# Reading a minibinder's interface with a carrier domain

The target is a carrier domain-containing protein from Eubacteriales, possibly just one domain of it. The structures and binding outcomes here are computed predictions, and none comes from an assay.

Target sequence: MKDTSKIVLDIISNIVLKKKRKLVKPEAKLREDLGLDSIKMIAISAMLIESGIDVNSTDNNVDLSRIETIQDVIDIADEIVNKGK

Starting minibinder: SRLREDFEAFLELLKREVKPLNLSDEEARKLAEKHPNLIKRKFVVEVEDPARFKRAFERYARRVARKRGASGAIVIYVDENRVYIYIVLEPQ

Modelled complex:
């Protein structure tokens, strides 16, 4: 079972305001739907690293310009997990 | 989008301006309170689990801010449901 989606959704659910937790779905827009800002995006990165998904490795040239939705975060996390195999 | 630009700017600030913290949470809080005029950047974040947020962010900041010769430090503490994140200049 691929844990990437579950890891990302759990992390984002812990960061968003309580009233917005039901909006935490892969298609949700980080800024427009969930109200995330750059500090919360850094926290998402930090929590991904804590979970073993190293978004700041020198071998992972993550294109942060791609990030609009939770699915975008999941896709990046998937790429990192796949490269580490 | 503006989120991407803000994130990249903040990450660059961490890499250039701060060094790893060697302070306890209490020492960090007191430093930020004692020297408000040394605060270069201030962020306040409301989150569901502020202790987990702080722990993850602090670990990330230490990893990113491994350079030496930096003129400041990052200071993080929790108060109620908020996490306070300061980039402070070292006292001269």
């Amino acid at each position: 079972m691929k844990d990437t989606s579950k890891i990302v959704l759990d992390i984002i659910s812990n960061i968003v305001l309580k009233k917005k937790r039901k909006l935490v779905k892969p298609e949700a827009k980080l800024r427009e739907d969930l109200g995330l800002d750059s500090i919360k995006m850094i926290a998402i990165s930090a929590m991904l690293i804590e979970s073993g998904i190293d978004v700041n490795s020198t071998d992972n040239n993550v294109d942060l310009s791609r990030i609009e939705t939770i699915q975008d975060v999941i896709d990046i996390a998937d790429e990192i997990v796949n490269k580490g195999k | 989008s503006r989120l991407r630009e803000d994130f990249e700017a903040f990450l660059e600030l961490l890499k250039r301006e701060v060094k790893p913290l060697n302070l306890s949470d209490e020492e960090a809080r007191k430093l930020a309170e004692k020297h408000p005029n040394l605060i270069k950047r201030k962020f306040v974040v409301e989150v569901e689990d502020p202790a987990r947020f702080k722990r993850a962010f602090e670990r990330y900041a230490r990893r990113v801010a491994r350079k030496r010769g930096a003129s400041g430090a990052i200071v993080i503490y929790v108060d109620e449901n908020r996490v306070y994140i300061y980039i402070v200049l070292e006292p001269q």

The binder rests helix 1, strand 2 and helix 3 against the target. Its aromatic side chains cover a largely nonpolar patch running from target Ile39 to Met47, with salt bridges around the rim. Each step makes swaps in the template, the best design so far.

## Step 1: A56I/R59H

Computationally, the binder carrying A56I/R59H binds less well than the template. In helix 3, Ala56 fits against target Ala46 and Met47, while Arg59 pairs with target Glu50. The variant has no reliable pose, but isoleucine may crowd the fit, and histidine is a short, mostly neutral substitute for arginine.

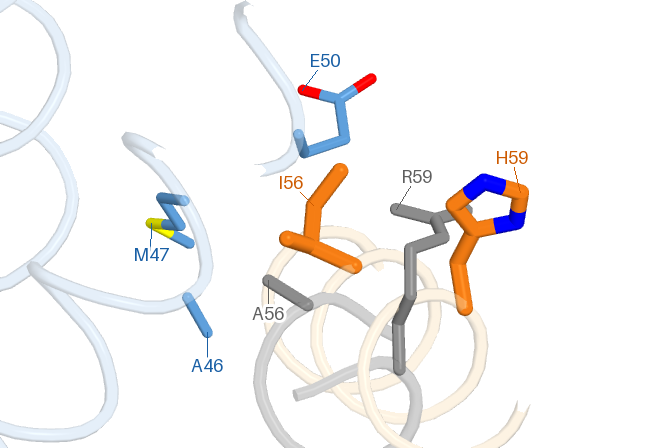
A56I/R59H near target Ala46, Met47 and Glu50, with old side chains gray, new ones orange and target residues blue. Here and below, any dashes link polar atoms that lie close in one sampled model; the text counts only contacts that most of the models share.

## Step 2: R63F/I85E

The R63F/I85E variant's predicted grip is looser than before, and its placement is uncertain. Phenylalanine cannot keep the salt bridge from helix 3's Arg63 to target Asp54. On strand 4, glutamate puts charge where Ile85 grazes target Ile39. Either could hurt.

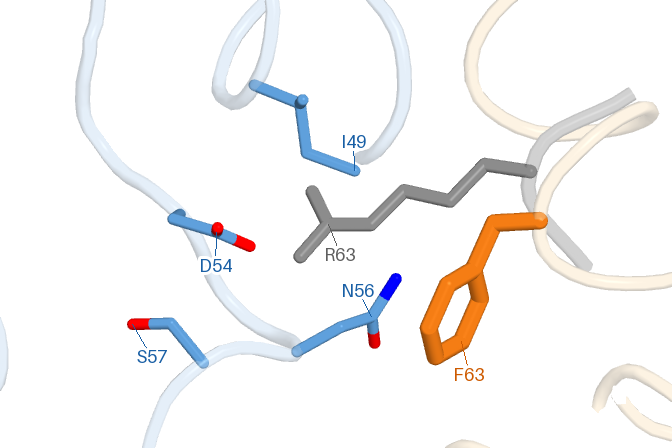
R63F near target Ile49, Asp54 and Asn56.

## Step 3: R2N/R52Y

With R2N/R52Y in place, the binder is predicted to underperform the template. Arg2 only brushes target Arg31, whereas Arg52 in helix 3 pairs with target Asp10 and lies against Met47. No dependable pose emerges, but losing that salt bridge seems the likelier cost.

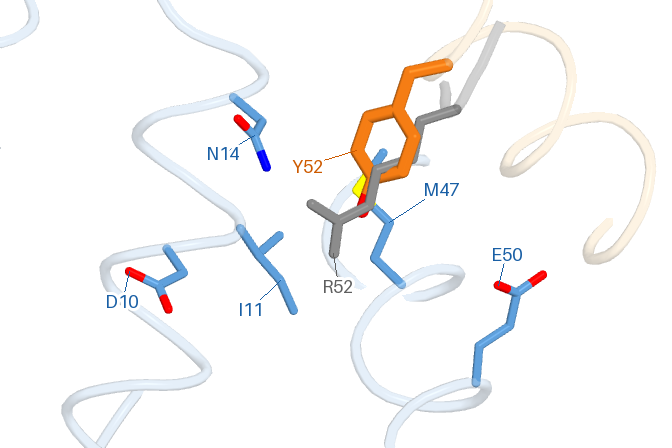
R52Y near target Asp10, Met47 and Glu50.

## Step 4: V45H/A56R

Here is the computed call for V45H/A56R: binding is down. Val45 on strand 2 rests on target Ile39 and Lys40. Histidine may be too polar or rigid there, and arginine too large for Ala56's space, though neither can be placed with confidence.

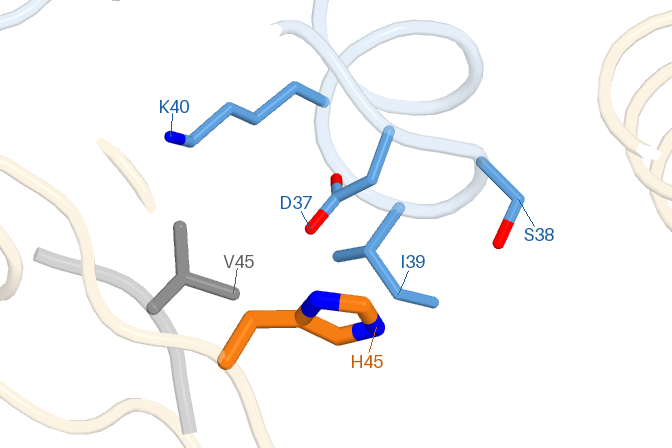
V45H near target Ile39 and Lys40.

## Step 5: D6T/D49T

For D6T/D49T, the model expects binding to fall. Asp6 in helix 1 skims target Ser38, and Asp49 in a loop skims target Asn14. Such faint contacts do not explain the loss, and the variant's pose is unresolved.

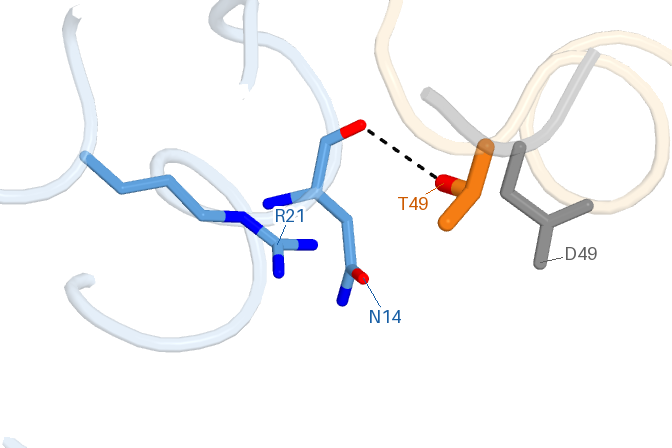
D49T near target Asn14 and Arg21.

## Step 6: R55D

In the R55D variant, the binder's modelled hold is weaker, with no settled pose. Arg55 in helix 3 makes only glancing contact with target Glu50, but reversing its charge plausibly turns attraction into repulsion.

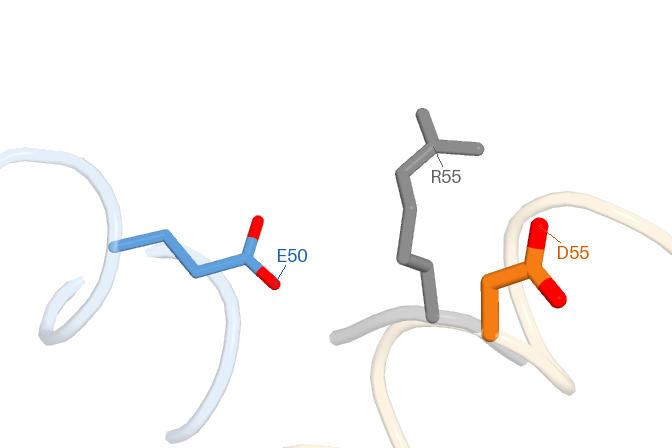
R55D near target Glu50.

## Step 7: F7Y/F10I

Computationally, F7Y/F10I compares favorably with the template and replaces it. In helix 1, Tyr7 keeps phenylalanine's packing on target Met41, Ile42 and Leu64, and its hydroxyl adds a hydrogen bond to target Ser45. The smaller Ile10 retains target Ile42 but leaves Ile39, and binder Glu48 loses its salt bridge to target Arg21. The new hydrogen bond may help, but the swaps' effects cannot be separated.

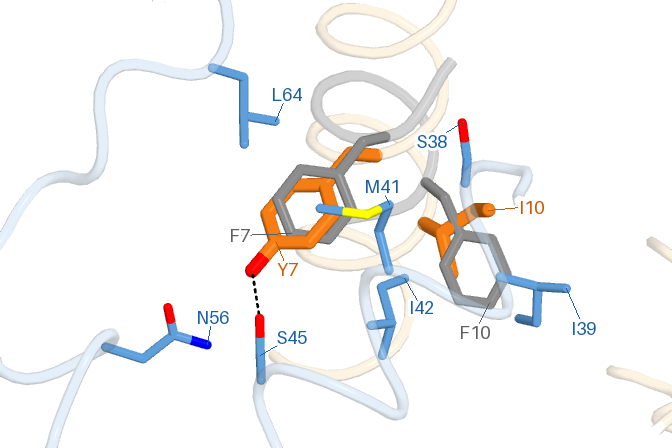
F7Y/F10I near target Ile39, Met41, Ile42, Ser45 and Leu64.

## Step 8: I10A/E46I

The I10A/E46I variant's computed grip is looser than before. In the template, Ile10 covers target Ile42, while Glu46 on strand 2 touches target Leu17 and has a backbone hydrogen bond to target Lys40. Alanine may leave a gap, but without a trustworthy pose either swap could be responsible.

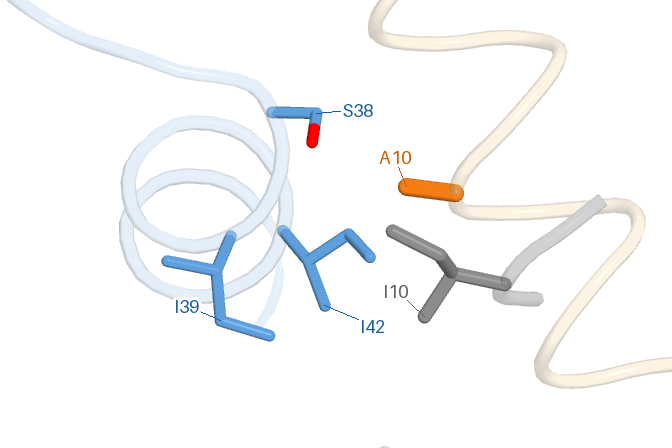
I10A near target Ser38, Ile39 and Ile42.

## Step 9: L3Q/I85Y

With L3Q/I85Y in place, the binder is predicted to fall far short of the template. Leu3 in helix 1 lies against target Asp37, Ser38 and Met41, with a backbone hydrogen bond to Ser38. Ile85 now packs against target Ile39, where tyrosine may be too bulky. The variant docks unreliably, leaving the cause open.

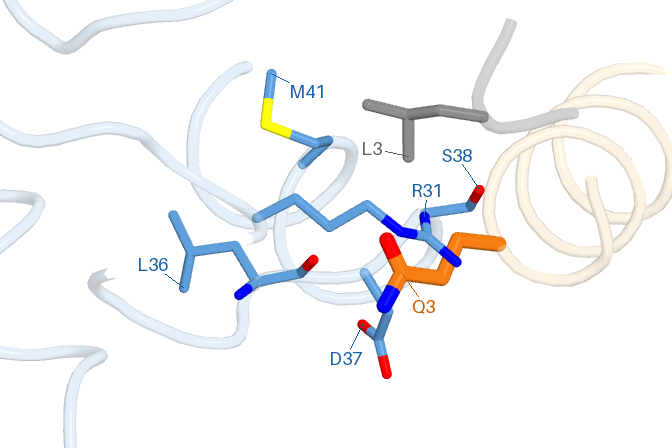
L3Q, laid onto the earlier design's pose, near target Asp37, Ser38 and Met41.

## Step 10: V47K/F57K

Here is the prediction for V47K/F57K: binding is sharply down, and no convincing pose forms. Loop residue Val47 covers target Ile15, and Phe57 in helix 3 covers target Ile39 and Ile42. Lysines would put charge against these greasy surfaces, probably at a high cost in lost hydration.

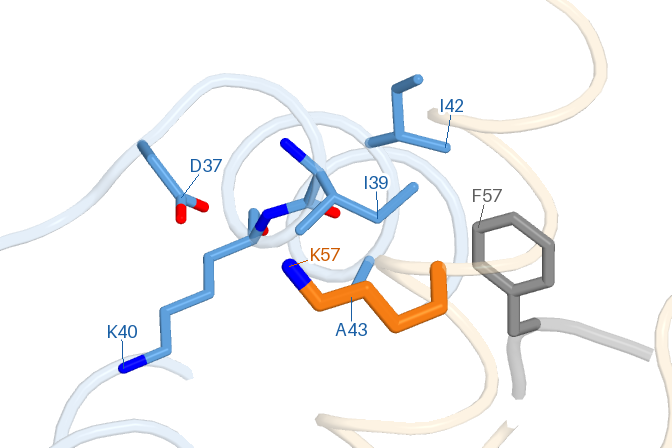
F57K, laid onto the earlier design's pose, near target Ile39, Ile42 and Ala43.

## Step 11: E48D

For E48D, the model expects binding to hold, so the template stays. In its loop, Glu48 touches target Lys18 and Arg21 and hydrogen-bonds to the Lys18 backbone. The shorter aspartate trades these contacts for a salt bridge with Arg21. Binder Ile10 gains target Ser38 while binder Arg63 loses target Ile49, and the exchanges apparently balance.

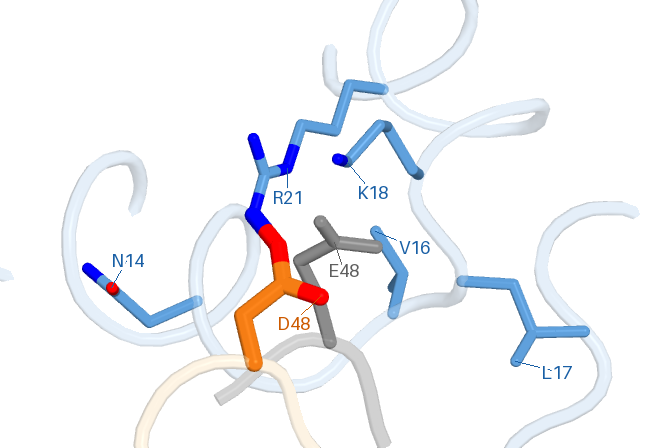
E48D near target Lys18 and Arg21.

## Step 12: D6E/D49N

In the D6E/D49N variant, the binder's predicted hold is much stronger, making it the new template. The longer Glu6 reaches target Ser38 to pack and hydrogen-bond. Asn49 settles against target Asn14, hydrogen-bonding through both side chain and backbone.

Nearby, binder Glu48 gains contact with target Asn14 and a backbone hydrogen bond with target Ile15. Binder Arg52 adds a salt bridge to target Glu50, although binder Ile85 leaves target Ile39. Threonines fared worse at these same positions, suggesting that reach and geometry matter beyond polarity alone.

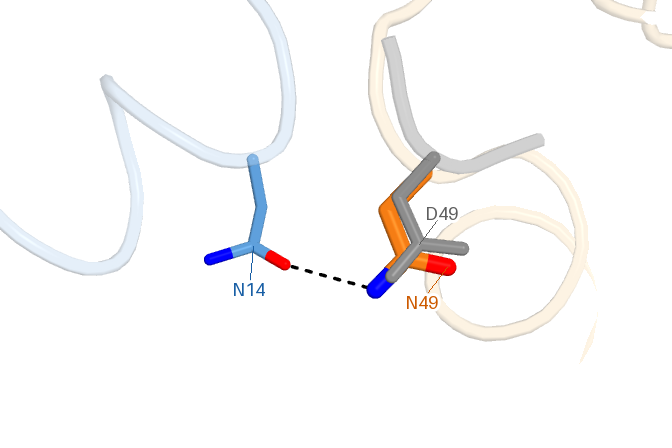
D49N beside target Asn14.

## Step 13: E8N

Computationally, the binder carrying E8N binds comparably to the template, which is kept. Glu8 in helix 1 just grazes target Leu64 and asparagine finds no lasting partner, so little seems to be at stake.

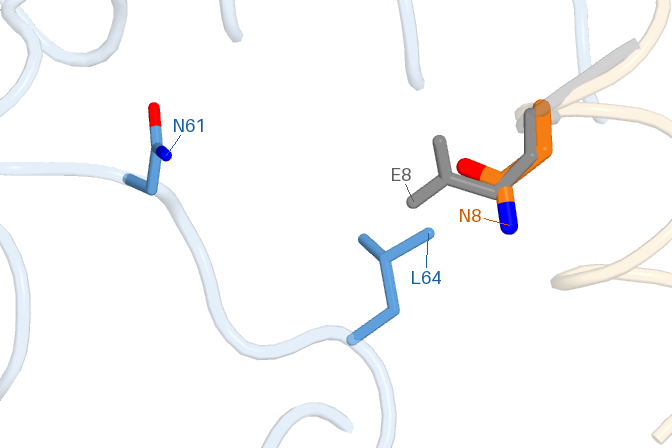
E8N near target Asn61 and Leu64.

## Step 14: L3E

The L3E variant's modelled grip is tighter than before, and the swap is carried forward. Position 3 gives up its contacts with target Asp37 and Ser38 to lie against target Arg31. Opposite charges may help, though no salt bridge appears. Binder Tyr7 gains target Ser65 and binder Leu11 gains target Ile42. Against this, binder Glu8 nears the like-charged target Asp63, and binder Tyr60 loses a hydrogen bond to target Asn56.

Leucine is evidently dispensable here, so the loss in step 9 may reflect I85Y or glutamine's lack of charge.

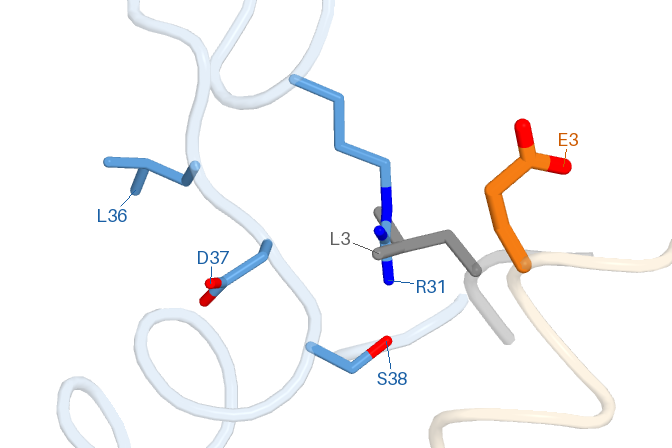
L3E near target Arg31, Asp37 and Ser38.

## Step 15: V45W/R52L

With V45W/R52L in place, the binder is expected to underperform the template badly. Leucine cannot maintain Arg52's salt bridges to target Asp10 and Glu50, and tryptophan may overfill Val45's place on target Ile39 and Lys40. Both are inferences, since the variant has no secure pose.

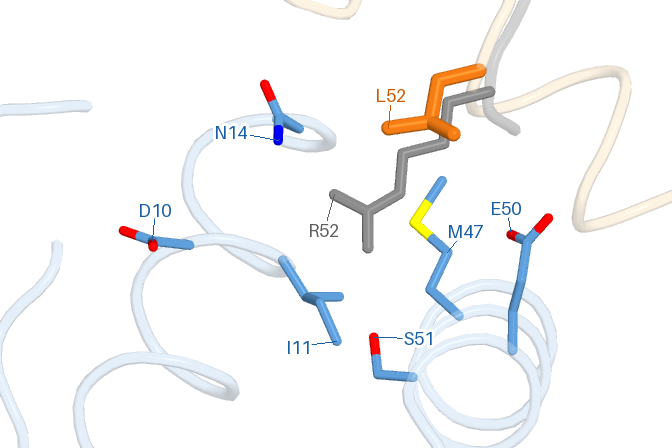
R52L near target Asp10, Met47 and Glu50.

## Step 16: E6F/R52F

Here is the computed call for E6F/R52F: binding is far down, with the pose undetermined. Phenylalanine can supply neither Glu6's hydrogen bond to target Ser38 nor Arg52's charge. Every uncharged replacement of Arg52 has accompanied a predicted loss, though always alongside another swap.

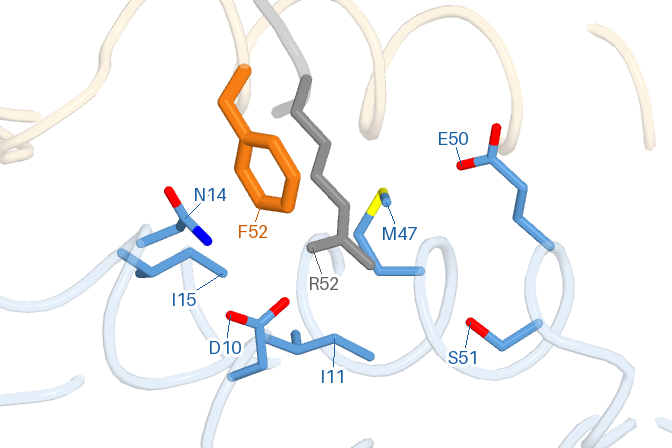
R52F near target Asp10, Met47 and Glu50.

## Step 17: F43Y/V45M

For F43Y/V45M, the model expects binding to rise, and this becomes the template. On strand 2, Tyr43 still meets target Ile39, and Met45 still meets target Ile39 and Lys40. Unchanged partners leave the gain unexplained. Flexible methionine may fit where the rings of histidine and tryptophan do not, but Tyr43 could equally be responsible.

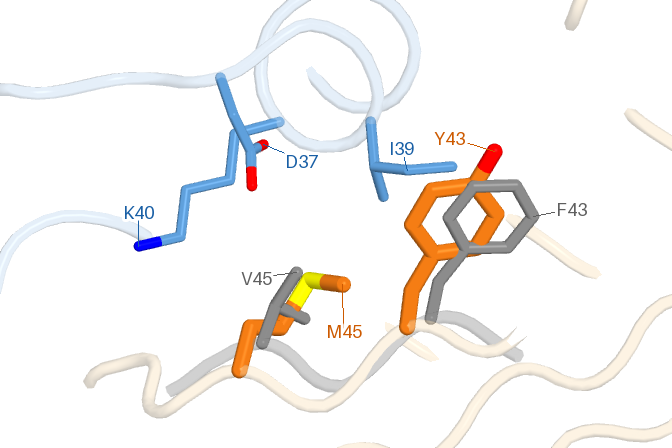
F43Y/V45M near target Asp37, Ile39 and Lys40.

## Step 18: P36R

In the P36R variant, the binder's predicted hold is essentially unchanged, and the swap is not kept. Neither residue at this loop position stays in touch with the target. Binder Glu6 loses its hydrogen bond to target Ser38, suggesting that this bond alone is not decisive.

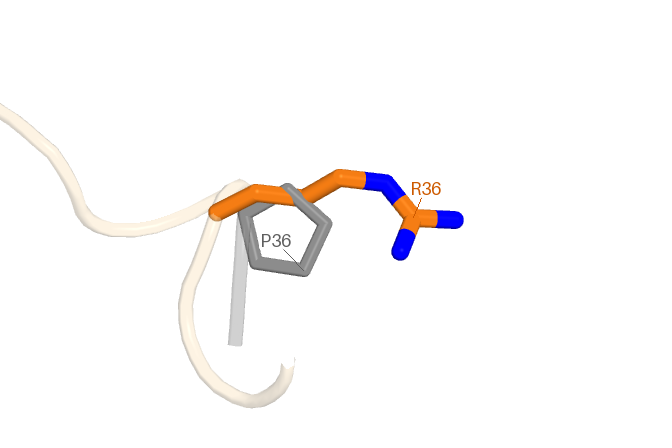
P36R, with no target residue close enough to be drawn.

## Step 19: F53Q

Computationally, the binder carrying F53Q binds far less well than the template and loses any clear pose. Phe53 in helix 3 nestles among target Ile15, Ile39, Lys40, Ala43 and Met47. Polar glutamine probably cannot fill that largely hydrophobic pocket, and this lone swap pins the loss on position 53.

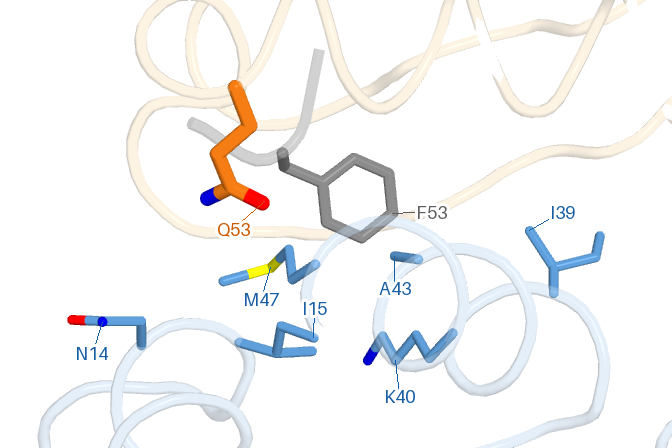
F53Q among target Ile15, Ile39, Lys40, Ala43 and Met47.

## What the target wants

The best design is the template from step 17, carrying L3E/D6E/F7Y/F10I/F43Y/V45M/D49N. It is predicted to bind far better than the start, with a confidently modelled interface.

Final sequence: SREREEYEAILELLKREVKPLNLSDEEARKLAEKHPNLIKRKYVMEVENPARFKRAFERYARRVARKRGASGAIVIYVDENRVYIYIVLEPQ

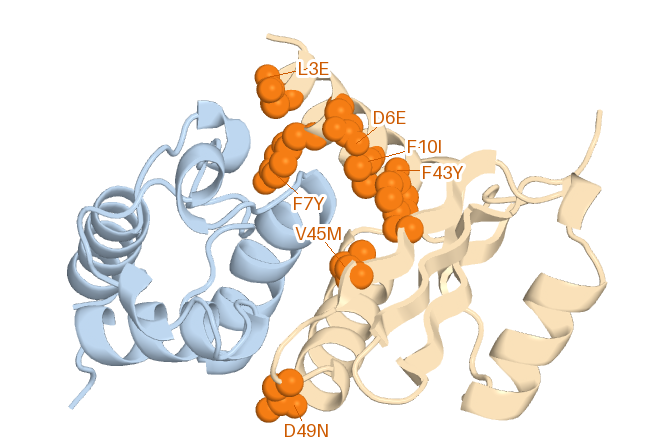
The whole final complex, with the target pale blue, the binder pale orange and side chains that differ from the start as orange spheres.

The predictions favor a hydrophobic center. Binder Phe53 has the clearest support, joined by Phe57, Tyr60, Tyr7, Ile10, Tyr43 and Met45 around target Ile39 and Ile42, and by Val47 on target Ile15. A small residue seems to suit binder position 56.

At the rim, they favor matched polar partners: binder Glu3 by target Arg31, Glu6 by target Ser38, Asn49 on target Asn14, and an acid at 48 near target Arg21. Binder Arg52, Arg55 and Arg63 answer the target's Asp10, Glu50 and Asp54.

They disfavor polar or charged side chains in the center, rings at binder position 45, extra bulk at 56, and removing or reversing the charges on helix 3. Apart from the results at positions 3, 53 and 55, most of these preferences rest on paired swaps or modelled contacts and remain tentative.